Student: The target is a V-SNARE coiled-coil homology domain-containing protein from Phytophthora fragariae, possibly just one domain of it, and the binder is a nanobody.

Target sequence: MPAEPSMVDELMNMHKLIELVGRRIDDVKAKGLDAEVLQRSADMYRKKLNEMENRFCASNSFQCSSAYVVTRAK

Starting nanobody: QVKLEESGGGLVQAGGSLRLSCAASGSTSSIAFMGWFRQAPGKEREFVADILWDIGVTYYADSVKGRFTIYRDNYKNTVYLQMNSLKPEDTAVYYCNAKLISDMKRYWGQGTQVTVSS

Predicted structure:
């Protein structure tokens, strides 16, 4: 059976969230403001994404290629 | 789609305090950032503060840092802005704002007036 749609959607949403935080970091730095807290938040989200991808691969080995996960998350 | 409804604006003397509230309804599960902008007459809308919704990390404009506190209700899709040590320069329409992950768009409330008299 294919992976749960909600699990793939969650991975995609985490990628989008990391992108949004990255844009905020760029905007804050462009205004000369401190982005340190946002940087740590982005690192935390990347760690969380890695954990989510590991759980996804443990549950869906036939869909676990890096190319598949990245393509689905985009 | 989210709907944002602000409340808590009003008239206050300089040095006073107000608390703004904003309730989100609709498709709230995809909120990335939620917070406040403000617009004074004849000026562009400017960022005040927001919260990275999932984990509660806050960020403030320099002009309000130390005087304003943004926080969320753990049980509601509601954000608050506690505004202390208010100055006439804080007079503006305050707009609630949410940035959604699902469509990468910003959503706005209708605004609430804050007037700080000297």
């Amino acid at each position: 059976m294919p992976a749960e749609p909600s699990m793939v959607d969650e991975l995609m949403n985490m990628h989008k969230l990391i992108e949004l935080v990255g844009r905020r970091i760029d905007d804050v730095k462009a205004k000369g403001l401190d982005a340190e807290v946002l940087q740590r938040s982005a690192d935390m989200y990347r760690k969380k994404l890695n954990e989510m991808e590991n759980r996804f691969c443990a549950s869906n080995s036939f869909q676990c290629s890096s190319a598949y996960v990245v393509t689905r998350a985009k | 789609q989210v709907k944002l409804e602000e409340s808590g604006g009003g008239l206050v003397q300089a040095g006073g305090s107000l608390r703004l509230s904003c309730a989100a309804s609709g498709s709230t599960s995809s909120i990335a950032f939620m917070g406040w902008f403000r617009q004074a007459p004849g000026k562009e809308r400017e960022f005040v503060a927001d919260i990275l919704w999932d984990i509660g990390v806050t960020y403030y404009a320099d002009s309000v840092k130390g005087r304003f506190t943004i926080y969320r209700d753990n049980y509601k899709n509601t954000v608050y802005l506690q505004m202390n040590s208010l100055k006439p320069e804080d007079t503006a329409v305050y707009y609630c704002n949410a940035k959604l992950i699902s469509d990468m768009k910003r959503y706005w409330g209708q605004g609430t007036q804050v007037t700080v008299s000297s």

What is the site like?

Tutor: It is mostly helical. The target offers hydrophobic side chains, including L17, L20, V21, V28, L38 and Y45, among charged ones such as K16, E19 and R24. Numbering runs sequentially along each chain and follows no antibody scheme. All structures here are modelled, and every outcome is a prediction based on them, not a measurement. Each mutant is compared with the parent, meaning the best design so far.

Student: What happens with S to N at position 102, in the nanobody's CDR3?

Tutor: Predicted affinity decreases. Asparagine is a larger polar residue than serine, but neither the starting design nor this mutant can be placed reliably on the target, so contacts cannot explain the difference.

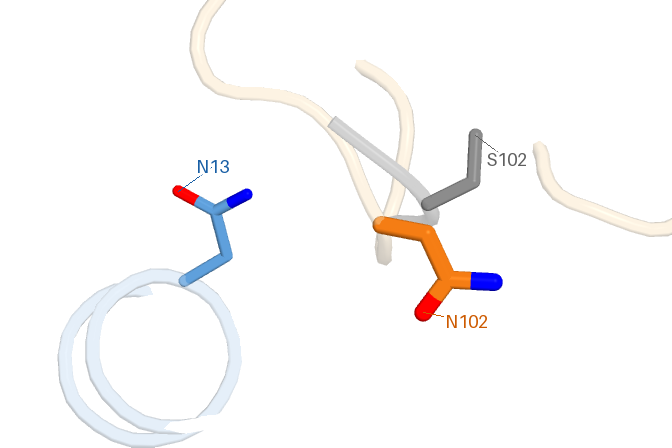
S to N at position 102 near target N13, with the old binder laid onto the new pose, the old side chain gray, the new one orange and target residues blue. In every panel, a dashed line is a polar contact in that particular model; a bond that most other predictions lack is treated as absent in the text.

Student: And A to G at position 32, in CDR1?

Tutor: Predicted affinity is essentially unchanged. Glycine removes a methyl group and allows more backbone freedom, yet the binding arrangement stays uncertain with either residue. The starting design remains the parent.

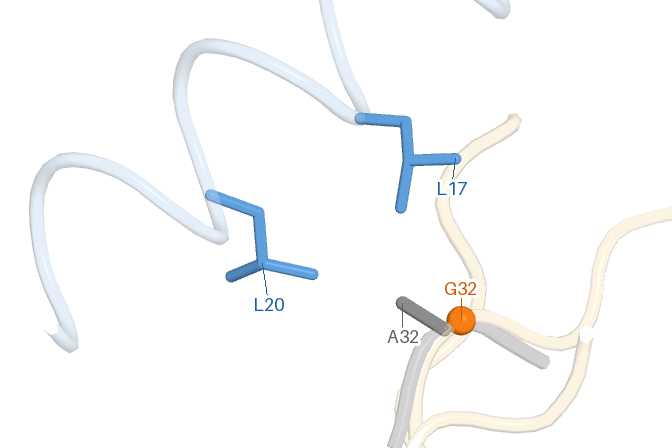
A to G at position 32, with target L17 and L20.

Student: What about S to A at position 102?

Tutor: This change is favored by the calculation and is carried forward. The nanobody now has a well-defined pose, in which its A102 makes a backbone hydrogen bond with target K16. A methyl group cannot form that bond itself, so a small, nonpolar residue probably helps by letting the loop settle against the helix.

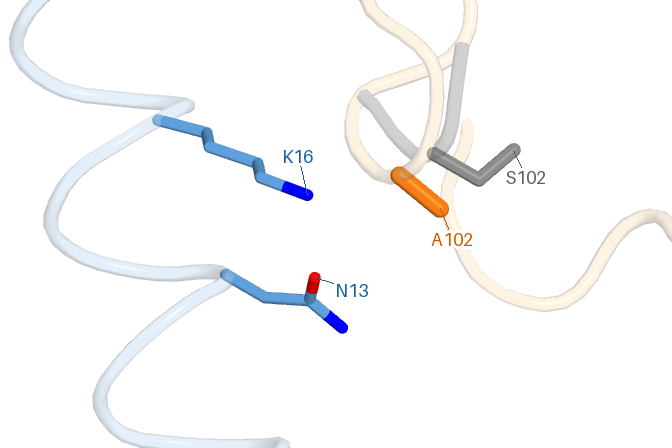
S to A at position 102, with target N13 and K16.

Student: How does L to F at position 52, in CDR2, fare?

Tutor: Predicted affinity decreases sharply. The parent's L52 rests against target V21, whereas the mutant has no dependable placement. Phenylalanine is still hydrophobic, so the trouble may be fitting a larger, rigid ring into this parent's interface.

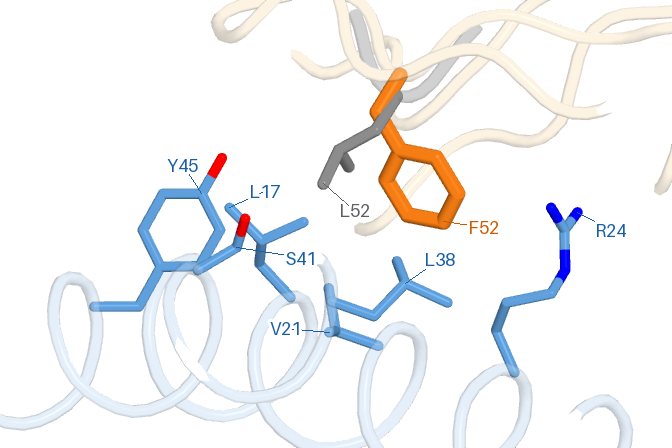
L to F at position 52, laid onto the parent's pose, with target L17, V21, L38 and Y45.

Student: What does Y to N at position 59, also in CDR2, do?

Tutor: It is strongly disfavored by the calculation. Nanobody Y59 lies against target V28 and L38, and with asparagine the pose becomes uncertain. A short, polar amide is probably a poor partner for those hydrocarbon side chains.

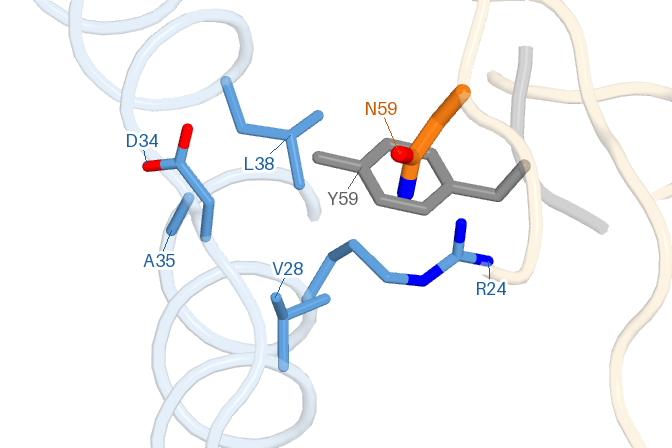
Y to N at position 59, with target R24, V28 and L38.

Student: Suppose the change is L to H at position 52?

Tutor: There is a large decrease in predicted affinity. Leucine's contact with target V21 gives way to a complex too uncertain to interpret. Histidine brings both a ring and polarity, and either could be unwelcome beside that valine.

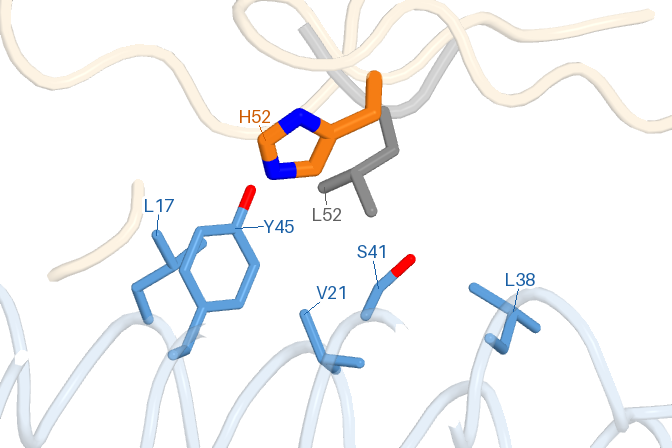
L to H at position 52, laid onto the parent's pose, with target V21, L38 and Y45.

Student: And Y to P at position 59?

Tutor: Predicted affinity decreases. The tyrosine that covers target V28 and L38 is gone, and no clear pose emerges. Proline is nonpolar, but it restricts the backbone and lacks an amide hydrogen, which may distort this stretch of CDR2.

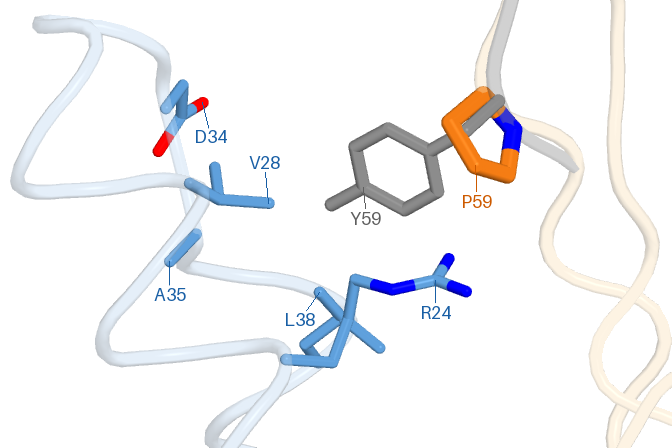
Y to P at position 59, laid onto the parent's pose, with target V28 and L38.

Student: In CDR3, what comes of I to E at position 101?

Tutor: The calculation disfavors it heavily. Nanobody I101 nestles against target N13, K16 and L17, while the mutant cannot be positioned with confidence. One might expect glutamate to pair with the lysine, but losing hydrophobic contact and putting a charge beside the leucine probably costs more.

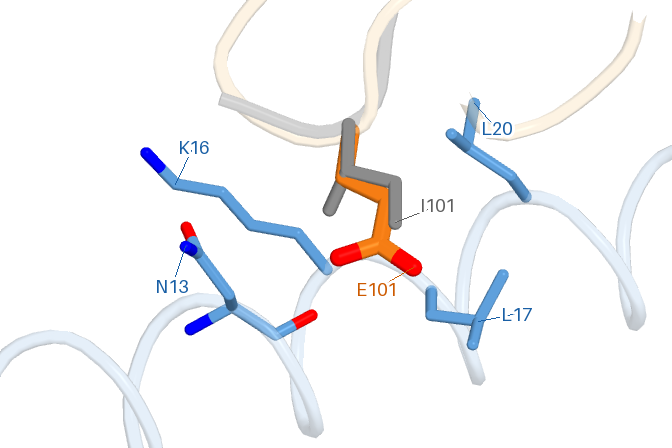
I to E at position 101, laid onto the parent's pose, with target N13, K16 and L17.

Student: What about I to V at position 101?

Tutor: Predicted affinity decreases, though less than with glutamate. Valine keeps the branched, nonpolar character and is only a carbon smaller, yet the pose is again unreliable. Isoleucine's full reach toward target N13, K16 and L17 seems to matter.

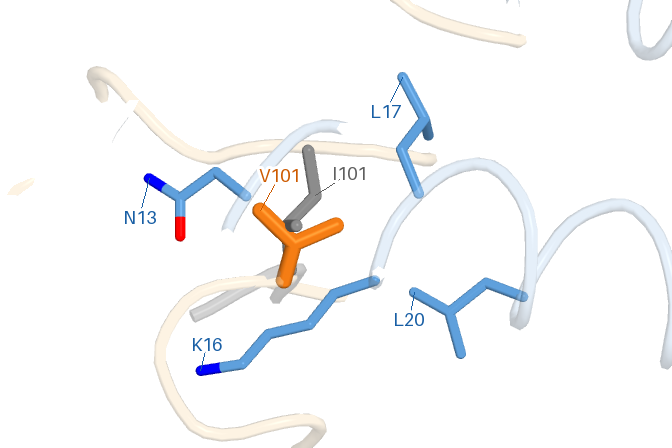
I to V at position 101, with target N13, K16, L17 and L20.

Student: How does A to V at position 102 turn out?

Tutor: It is disfavored by the calculation. The parent's backbone hydrogen bond with target K16 can no longer be assigned, because the mutant lacks a settled pose. Alanine outperforms serine, asparagine and valine here, suggesting that the position needs to be both small and nonpolar.

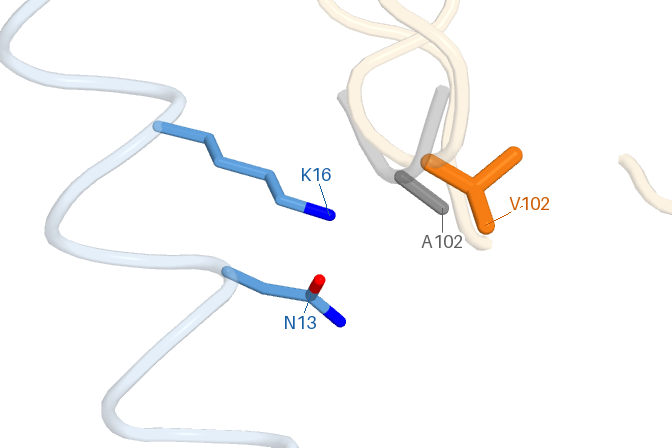
A to V at position 102, with target N13 and K16.

Student: What follows from D to F at position 54, in CDR2?

Tutor: Predicted affinity decreases steeply. Nanobody D54 touches target Y45 and hydrogen bonds to it. Phenylalanine could in principle stack with a tyrosine, but it cannot keep that bond, and no trustworthy arrangement appears. The polar interaction may be what counts.

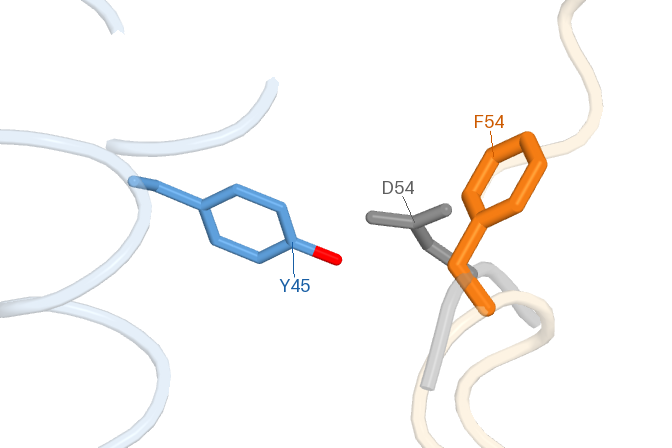
D to F at position 54, with target Y45.

Student: And D to N at position 50, in the same CDR?

Tutor: That mutant is strongly disfavored by the calculation. The parent's D50 forms a salt bridge with target R24, and with asparagine the placement becomes doubtful. Since the shape is nearly preserved, the missing negative charge is the likely cause.

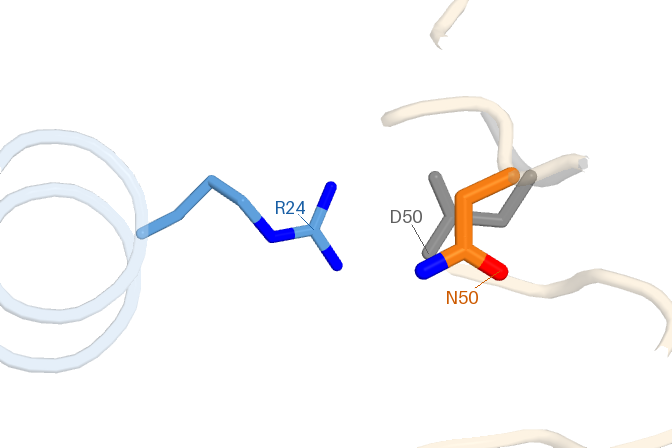
D to N at position 50, laid onto the parent's pose, with target R24.

Student: What is the effect of F to Q at position 33, in CDR1?

Tutor: A large decrease in predicted affinity. Nanobody F33 leans on target L20 and R24, while the mutant has no convincing pose. A flat ring can cover a leucine and lie along an arginine, which a flexible, polar glutamine presumably does poorly.

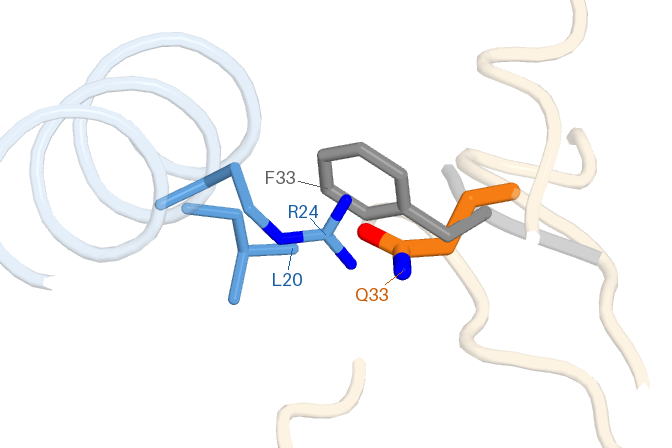
F to Q at position 33, laid onto the parent's pose, with target L20 and R24.

Student: What about Y to V at position 59?

Tutor: Predicted affinity increases greatly, and this mutant, which retains A102, becomes the parent. Its V59 touches target V28 and L38, just as tyrosine does. Elsewhere, nanobody F33 gains contact with target V21, and framework F47 with target R24. A compact hydrophobic residue may let the surfaces fit more closely, without asparagine's polarity or proline's backbone constraint.

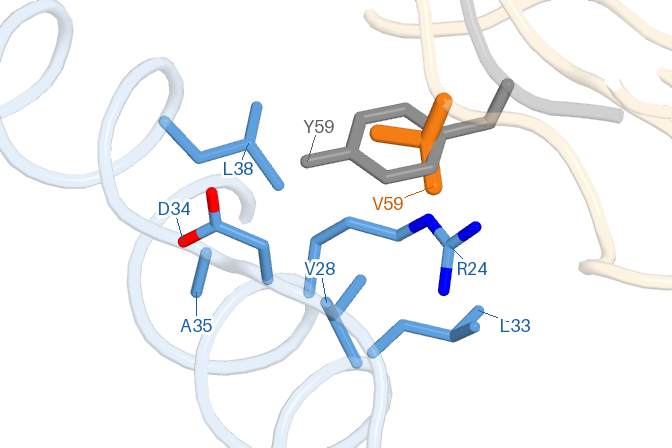
Y to V at position 59, with target R24, V28, L33 and L38.

Student: How does L to K at position 52 fare?

Tutor: The calculation strongly disfavors it. In this parent, L52 sits against target Y45. The mutant adopts a different pose, with K52 hydrogen bonding to target N50 and N54 and touching target E53, N54 and C57. The original hydrophobic surroundings probably tolerate a charge badly, and new hydrogen bonds elsewhere need not mean a better interface.

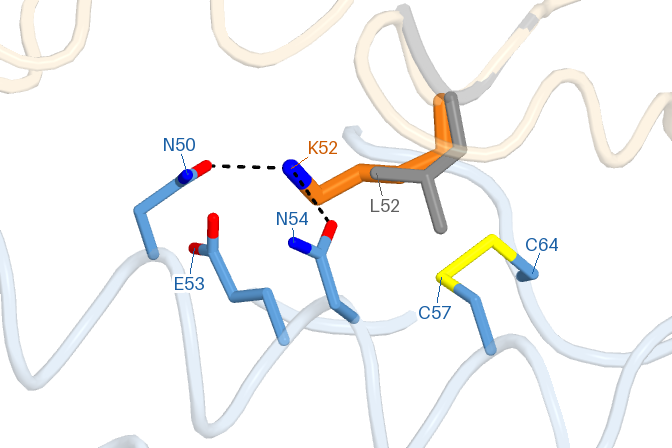
L to K at position 52, the old binder laid onto the new pose, with target N50, E53, N54 and C57.

Student: And K to T at position 99, in CDR3?

Tutor: Predicted affinity increases, so the change joins A102 and V59 in the parent. Nanobody T99 keeps lysine's contact with target L20 and adds a hydrogen bond to target R24. Removing a positive charge near that arginine may help too. Framework D62 now reaches target L33, while nanobody R106 comes close to target R24, a potentially repulsive pairing that does not cancel the gain.

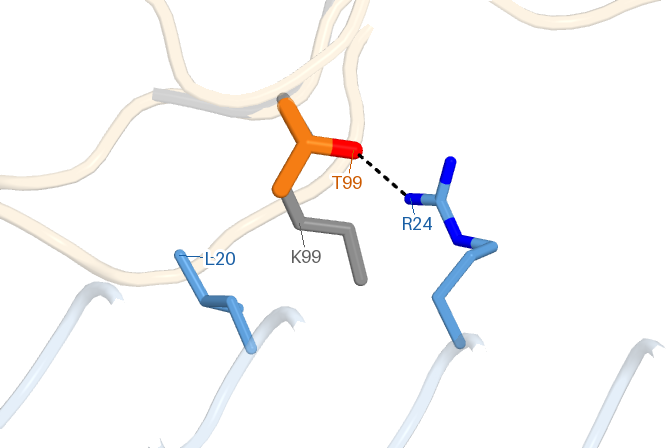
K to T at position 99, with target L20 and R24.

Student: What does L to F at position 52 do in this parent?

Tutor: Predicted affinity decreases, though less severely than in the earlier parent. Where leucine meets target Y45, the ring reaches target L17, V21, L38, S41 and Y45, and nanobody F33 gains target L20. However, nanobody D62 loses target L33, and nanobody I101 loses target K16. The ring may win local contact at the expense of fit at the edges.

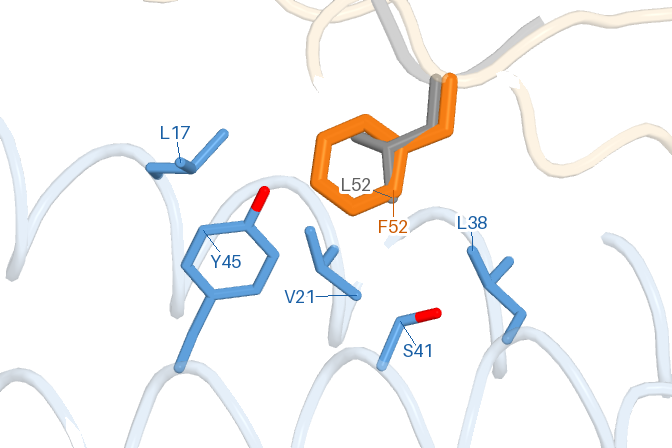
L to F at position 52, with target L17, V21, L38, S41 and Y45.

Student: What happens with F to L at position 33?

Tutor: It is heavily disfavored by the calculation. The parent's F33 lies against target V21, R24 and L38, and leucine leaves the pose unresolved. Taken with glutamine, this suggests that the ring's size and flatness matter beyond hydrophobicity alone.

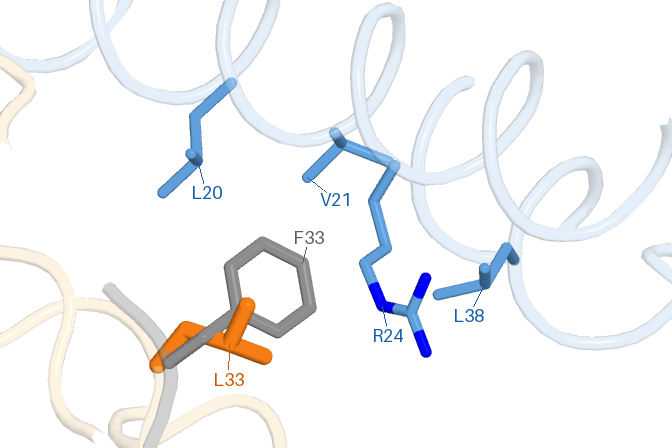
F to L at position 33, with target L20, V21, R24 and L38.

Student: Which design is best overall?

Tutor: The one combining S to A at position 102, Y to V at position 59 and K to T at position 99. Its predicted affinity is far above that of the start, and its interface is modelled with confidence.

Final sequence: QVKLEESGGGLVQAGGSLRLSCAASGSTSSIAFMGWFRQAPGKEREFVADILWDIGVTVYADSVKGRFTIYRDNYKNTVYLQMNSLKPEDTAVYYCNATLIADMKRYWGQGTQVTVSS

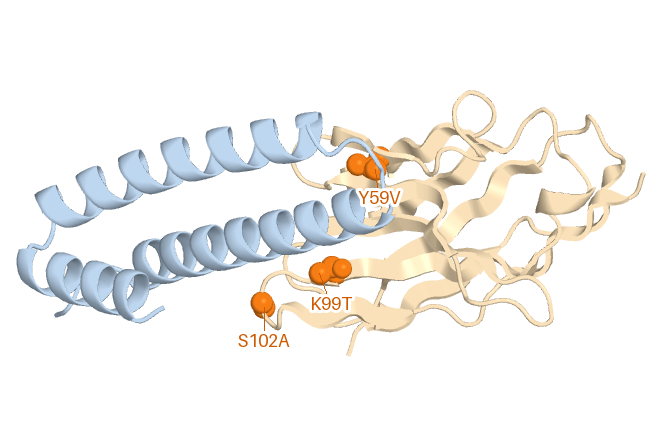
The whole final complex, with the target pale blue, the nanobody pale orange and side chains that differ from the start as orange spheres.

Student: So what does this target want from a binder?

Tutor: The predictions favor well-fitted hydrophobic contacts around polar partners for target R24. That arginine takes a negative charge from binder D50, a hydrogen bond from neutral T99 and an aromatic neighbor in F33. In CDR2, the predictions favor compact V59 against target V28 and L38, with aliphatic L52 and hydrogen-bonding D54 at target Y45. In CDR3, they favor isoleucine at 101 against target N13, K16 and L17, and small, nonpolar A102 for the backbone bond with target K16. Binder F47, I55, V57, D62 and M104 also touch the target, but no mutant tests their importance.

The predictions argue against neutralizing binder position 50, removing the ring at 33, or placing a ring or positive charge at 52. They also disfavor phenylalanine at 54, asparagine or proline at 59, a shorter or acidic residue at 101, and extra bulk at 102. Even among hydrophobic side chains, they favor the size and shape that suit each spot over simply touching more of the target.